# Mutations in a minibinder against a PadR-like regulator

The target was a PadR-like family transcriptional regulator from Euryarchaeota.

Target sequence: MKHLEKFRGSLKLLILYLLDKEDLHGYALMQKLSELFINYKPSSGVIYPTLQGLKRSGYIEYVKFEADEKSRNENKNNENENENKKNNHSKKLYRITDKGREYLKENDKKLKRIFEHINNINEFYDLGGKSLKEAMTIVIKEIPNLSEKQKKELKTVMTESSKKIKMILLGD

Starting binder sequence: MEEYSDELIDLLAELRFYQFIIDIIADSDDDDDEKEDLAELHLELAFMEADDYMHENDPSPDEQEVIFDVLDSLVDRYEKAVQ

The two are predicted to dock like this:
């Protein structure tokens, strides 16, 4: 399996941005990241390795709350069942470091571009782009099953829609 | 198609959508730094979705090869876009 972790530079910047606002645990980071993206909700399988990479780089650290709470959580036998029951209680809280804040400053232009583009994609989805993307996916899946009549009708709709979109964009 | 699950077909369609966006970015009038940042974002989203699929579905070696071939194509297009 290839190392997919190395294509996480934008995600790392977004995590650091969120932690610069407040200390957060991984669950809260997942929720806030999903609020940035209409079409993508990062999983724990993506988020926690990314957090460990940020910690190894010295950009974030664990917030020391109390050693006794950490010790009790590590003594539990069934972590998967207890994860749902103790979502906020046993989770580590993360904090951005001075090194992490400096990294954010060094990437200020990139972060601004990322936010502007995420917003543009979200607005495109609100204009009907999400429904259009989903419809195109269905057409691709169903191509082997389309009748000649359906193919003709789809060609007409797609051609006319493309023409109308281009006319709107050119005409102001 | 008949060999691939609905979930894999959905992933491959999503990866093609990211490829389409990267191609649009490459052909835009934006400056080179903006093209690089935006193309990188979509490449990262593609890899994150593929990684999520790998964790959730535990695909066979043959299915993994299909996914990685598409991801390699995306990397090539990203590299072309940012030259």
């Amino acid at each position: 399996m290839k190392h997919l972790e190395k294509f996480r530079g934008s995600l790392k910047l977004l995590i650091l941005y969120l932690l610069d606002k407040e200390d957060l645990h991984g669950y809260a980071l997942m929720q806030k990241l999903s609020e940035l993206f209409i079409n993508y909700k990062p999983s724990s399988g993506v988020i926690y390795p990314t957090l460990q990479g940020l910690k190894r780089s010295g950009y974030i650290e664990y917030v020391k709350f109390e050693a006794d709470e950490k010790s009790r959580n590590e003594n539990k036998n069934n972590e998967n069942e207890n994860e749902n029951k103790k979502n906020n209680h046993s989770k580590k809280l993360y904090r951005i470091t001075d090194k992490g804040r400096e990294y954010l400053k060094e990437n200020d232009k990139k972060l601004k571009r990322i936010f502007e583009h995420i917003n543009n994609i979200n607005e495109f989805y609100d204009l009907g782009g999400k429904s259009l993307k989903e419809a195109m996916t269905i057409v691709i899946k169903e191509i082997p099953n389309l009748s000649e009549k359906q193919k003709k009708e789809l060609k007409t709709v797609m051609t006319e829609s493309s023409k109308k979109i281009k006319m709107i964009l050119l005409g102001d | 198609m008949e060999e691939y699950s609905d979930e894999l077909i959905d992933l491959l369609a999503e990866l093609r959508f990211y490829q389409f966006i990267i191609d649009i970015i490459a052909d835009s009038d934006d400056d080179d730094d903006e093209k690089e940042d935006l193309a990188e974002l979509h490449l990262e989203l593609a890899f994150m979705e593929a990684d999520d699929y790998m964790h959730e579905n535990d695909p066979s070696p043959d299915e993994q090869e299909v996914i990685f071939d598409v991801l390699d194509s995306l990397v090539d297009r990203y590299e072309k876009a940012v030259q």

All structures and outcomes below were computed, and none was confirmed by experiment.

## Helix 1 and the middle of helix 2

In step 1, the binder mutations E14V and L71I scored below the starting design. E14 had formed a salt bridge with target K133, while L71 only grazed target L4. The variant could not be placed reliably on the target. Valine cannot pair with a lysine, which may have mattered, but the two mutations were not separated.

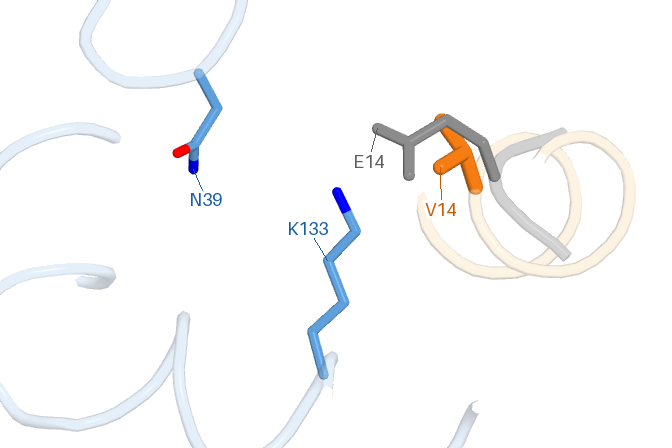
E14V near target N39 and K133, with the old side chain in gray, the new one in orange and target residues in blue. Each close-up shows one of several predicted models, with close polar atoms joined by dashes; only those that persist from model to model count as bonds in the text.

Step 2 combined L41F with E49Q and gave a predicted gain. Binder L41 had rested against target I114 alone, whereas F41 also reached target S10, F37 and I118. The aromatic ring probably filled this largely hydrophobic pocket more completely. Q49 lay against target Y40, as E49 had, and binder D31 gained a salt bridge with target R113. Both mutations entered the parent sequence, the best design so far.

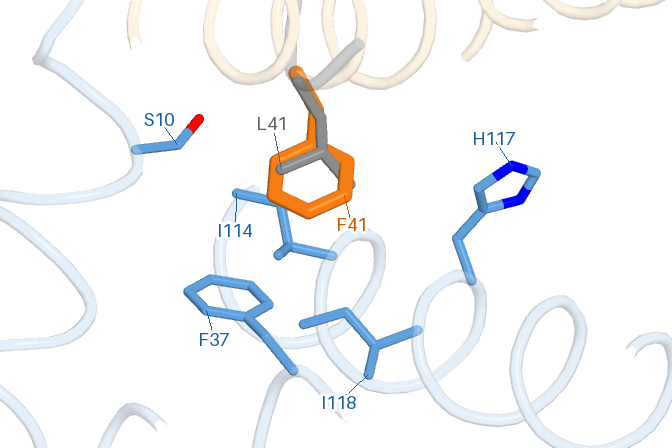
L41F among target S10, F37, I114, H117 and I118.

With E44D and Y53F, step 3 outperformed the parent sequence in silico. The shorter D44 kept hydrogen bonds to the side chain and backbone of target S10 and stayed against target F7, but lost contact with target R8 and G9. Binder position 53 made no lasting contact as either residue, and binder D10 lost its salt bridge with target K141. The contacts did not explain the gain. Both mutations were carried forward.

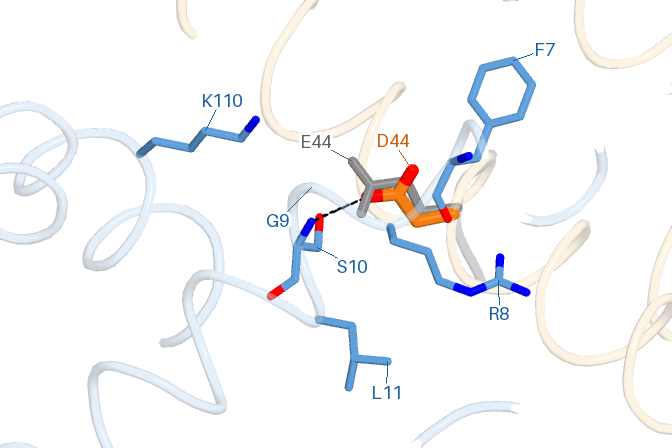
E44D beside target F7, R8, G9, S10, L11 and K110.

E14D and L74V, in step 4, scored level with the parent sequence. D14 preserved the salt bridge with target K133 and added a hydrogen bond to target N39, while binder position 74 stayed off the interface. Either acid appeared able to reach the lysine. Neither mutation was kept.

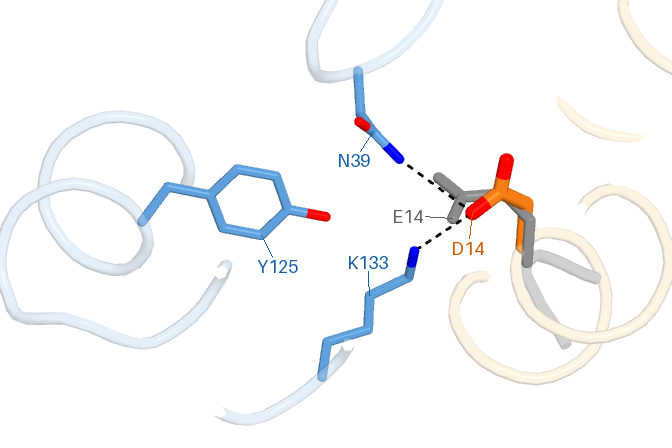
E14D with target N39, Y125 and K133.

## Helix 2 along the target's Y40 loop

Step 5 introduced D33H and D52S and produced a large predicted loss. Binder position 33 only brushed target R113 in either form. D52 had nestled against target Y40 and S43, hydrogen bonding to both and to the S43 backbone. S52 kept the side-chain bonds but lost the backbone bond and the packing, and binder M48 lost its own backbone bond to target Y40. Serine may have been too small to hold this loop. The pair was discarded.

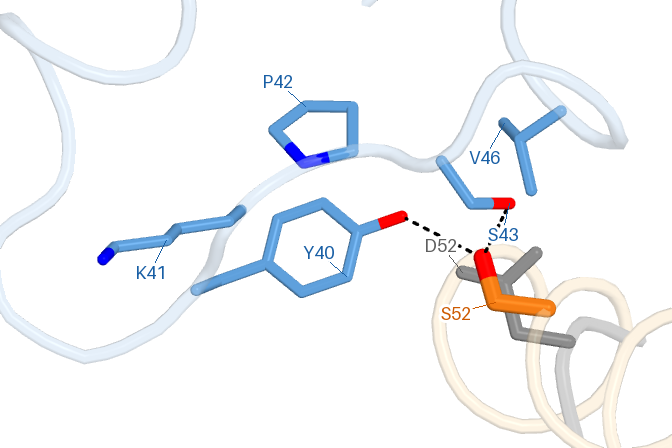
D52S next to target Y40, K41, P42, S43 and V46.

The step 6 variant, L45V with Q49N, underperformed in silico and was dropped. V45 still touched target F37 and added target Y40, and N49 remained against that tyrosine. However, binder D52 lost its bond to the target S43 backbone, and binder D51 left target V46. The shorter side chains may have subtly shifted how the helix sat.

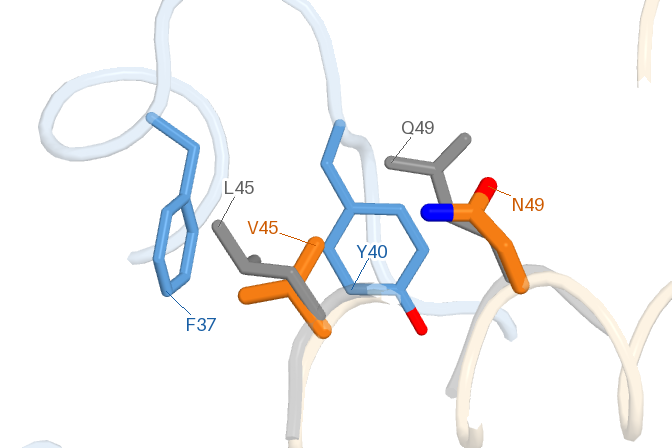
L45V and Q49N facing target F37 and Y40.

In step 7, M48D and D52T scored far below the parent sequence and were not retained. Binder M48 had lain among target R8, L11, Y40 and V46, next to the hydrogen bonds made by D52. No dependable model of the complex emerged. Burying a charge in the methionine's place would be costly, and threonine lacks the aspartate's carboxylate, so either mutation could have been responsible.

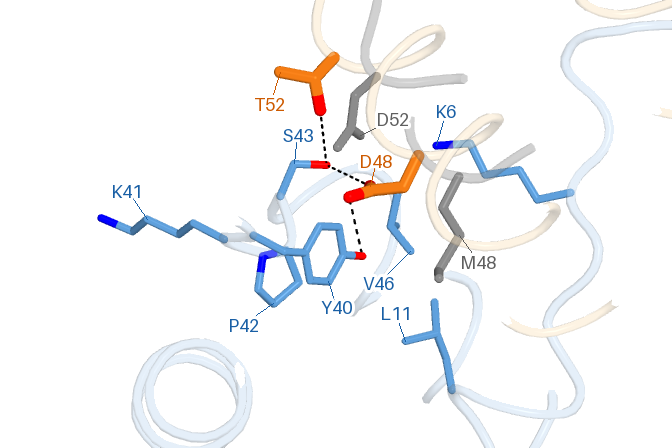
M48D and D52T near target K6, L11, Y40, K41, P42, S43 and V46.

## Charged and aromatic contacts on helices 1 and 2

Step 8 paired E14K with F17R, a combination expected to reduce affinity. K14 made no stable contact where E14 had bridged to target K133. Binder F17 had lain against target F124, Y125 and K133, but R17 lost the aromatic contacts and brought a positive charge close to the lysine. Repulsion and poorer packing were both plausible causes. The parent sequence stood.

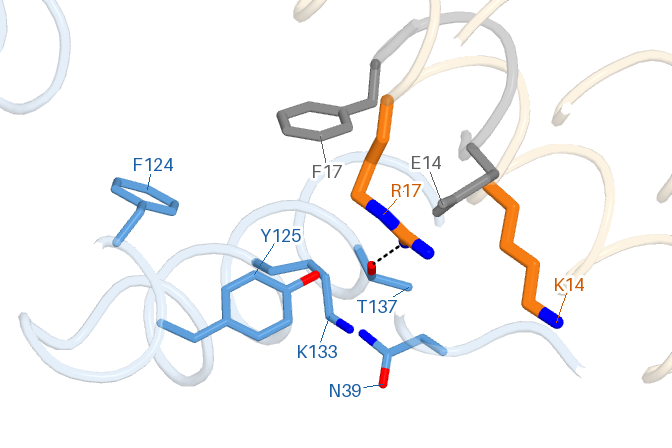
E14K and F17R with target N39, F124, Y125, K133 and T137.

For D51I and D52W, in step 9, the result was a large predicted loss. I51 still touched target L4 and V46 but could not replace the salt bridge from D51 to target R8. W52 leaned on target S43 without any of the aspartate's hydrogen bonds, and binder M48 again lost its backbone bond to target Y40. Added hydrophobic bulk seemed a poor substitute for these polar interactions, and both aspartates stayed.

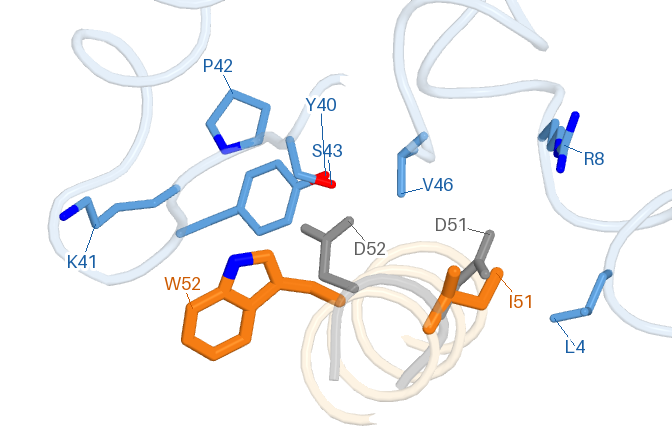
D51I and D52W beside target L4, R8, Y40, K41, P42, S43 and V46.

F17D and F41L scored below the parent sequence in step 10 and were set aside. D17 formed a salt bridge with target K133 but gave up target F124 and Y125. L41 touched only target I114, where F41 had also reached target S10, F37, H117 and I118. The new ion pair apparently did not offset the loss of the two rings. The result agreed with step 2, although neither step isolated binder position 41.

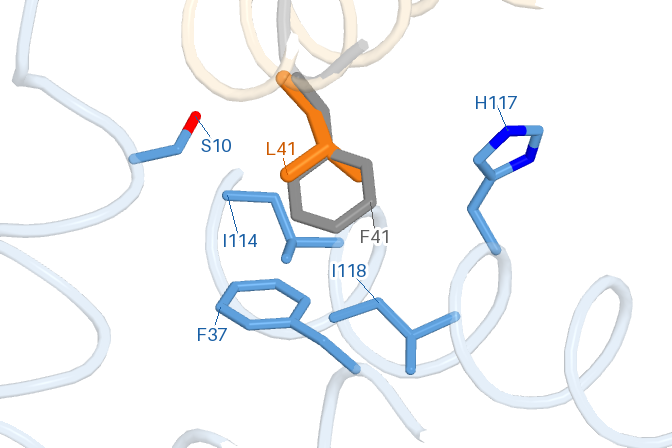
F41L among target S10, F37, I114, H117 and I118.

Step 11, with L43A and L45I, showed no appreciable predicted change and was not carried forward. A43 still met target F7, and I45 met target F37, as the leucines had. Binder V75 also came into contact with target F7. These sites seemed to tolerate some variation among nonpolar side chains.

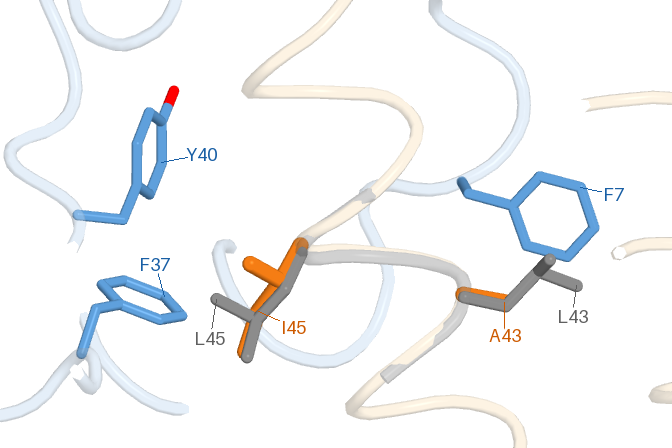
L43A and L45I facing target F7, F37 and Y40.

## Contacts from target K110 to K141

In step 12, E14D and H42N together were expected to enhance affinity. D14 maintained the salt bridge with target K133. N42 kept the hydrogen bond to target H117 but not the histidine's packing against it. The neutral result with E14D in step 4 hinted that H42N contributed, though it was never tested alone and the contacts offered no clear reason. Both mutations joined the parent sequence.

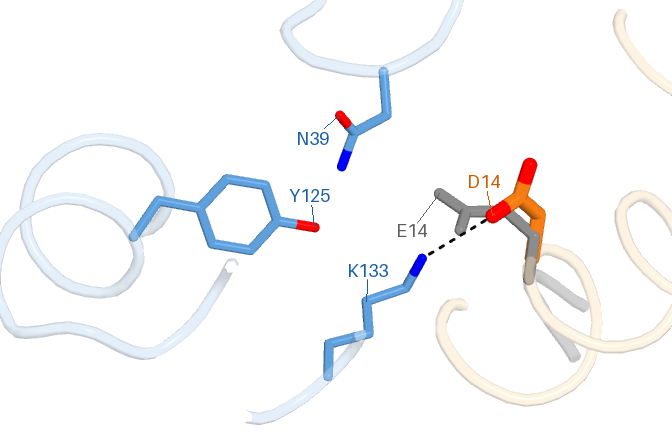
E14D shown with target N39, Y125 and K133.

A predicted loss followed D37S and E56D in step 13. Binder D37 had lain against target K110 and R113, forming a salt bridge with the arginine. S37 merely touched target R113, and binder D31 also lost its bridge to that residue. D56 lost the faint contact that E56 had made with target S43. Weaker charge pairing at this basic patch was the likelier cause, and neither mutation was adopted.

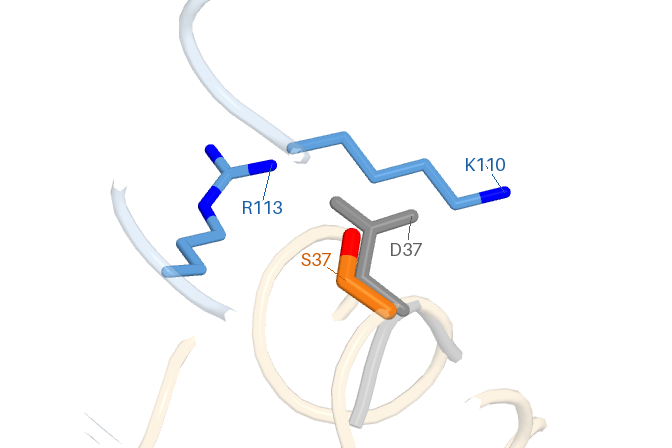
D37S next to target K110 and R113.

Step 14, carrying F41K and F68Y, underperformed by a wide margin in silico and was discarded. Binder F41 had occupied the pocket around target I114 and I118, and binder F68 had touched target M1. The variant's position on the target was uncertain. A lysine in a hydrophobic pocket near target K110 and R113 was probably more disruptive than an added hydroxyl at position 68.

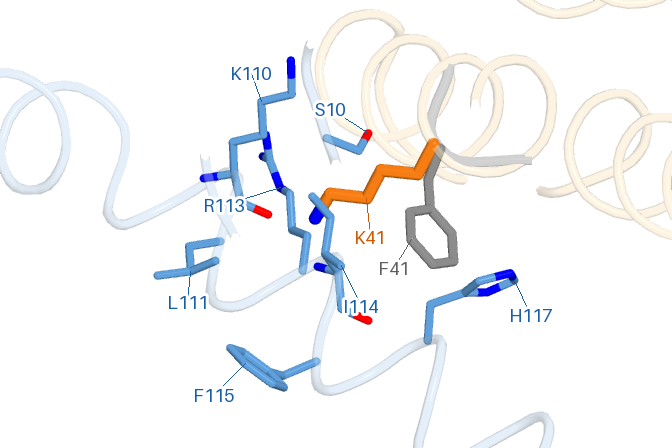
F41K, with the variant overlaid on the earlier design's pose, near target S10, K110, L111, R113, I114, F115 and H117.

A13V, I21L, H55R and E65Q made up step 15 and scored above the parent sequence. Binder A13 had only grazed target T137, whereas V13 rested on target K133. L21 firmed up a marginal contact with target I121, and R55 reached target G45 where H55 had no stable partner. Q65, like E65, stayed off the interface, while binder D6 gained contact with target K141. Several small improvements in packing may have added up. All four mutations were kept.

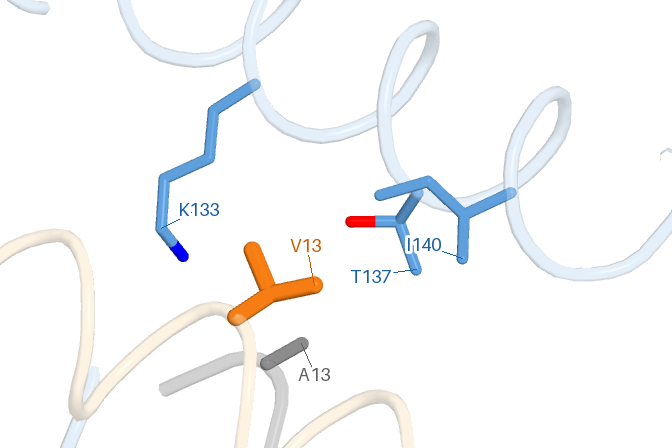
A13V with target K133, T137 and I140.

## The resulting interface

The step 15 design was the best overall. It scored far above the starting design, with a confidently predicted interface, and carried A13V, E14D, I21L, L41F, H42N, E44D, E49Q, Y53F, H55R and E65Q.

Final binder sequence: MEEYSDELIDLLVDLRFYQFLIDIIADSDDDDDEKEDLAEFNLDLAFMQADDFMRENDPSPDEQQVIFDVLDSLVDRYEKAVQ

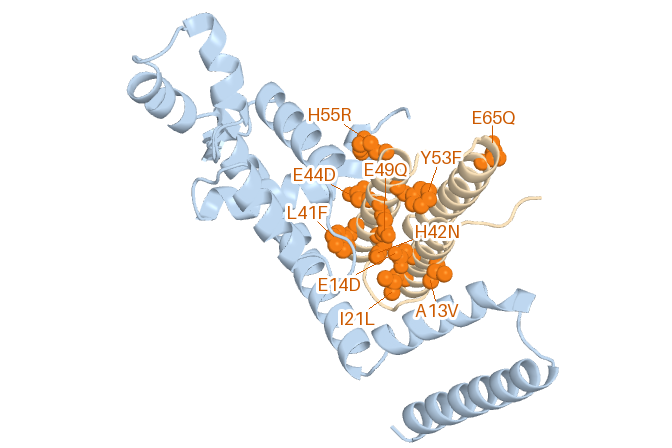
The final complex, with the target in pale blue, the binder in pale orange and side chains that differ from the start as orange spheres.

Because mutations were always tested in groups, preferences at single positions remain inferences. On binder helix 2, the predictions favored phenylalanine at 41 for the pocket around target I114 and I118, and methionine at 48 against target L11, Y40 and V46. They also favored aspartate at 52 for hydrogen bonds to target Y40 and S43, aspartate at 44 for target S10, and asparagine at 42 for target H117. On helix 1, phenylalanine at 17 suited target F124 and Y125.

Around this core, the predictions favored acids facing the target's basic residues: binder position 14 with target K133, 37 with target R113, and 51 with target R8. They disfavored designs that removed these acids, put a charge at binder position 17, 41 or 48, or replaced binder D52, whether with serine, threonine or tryptophan.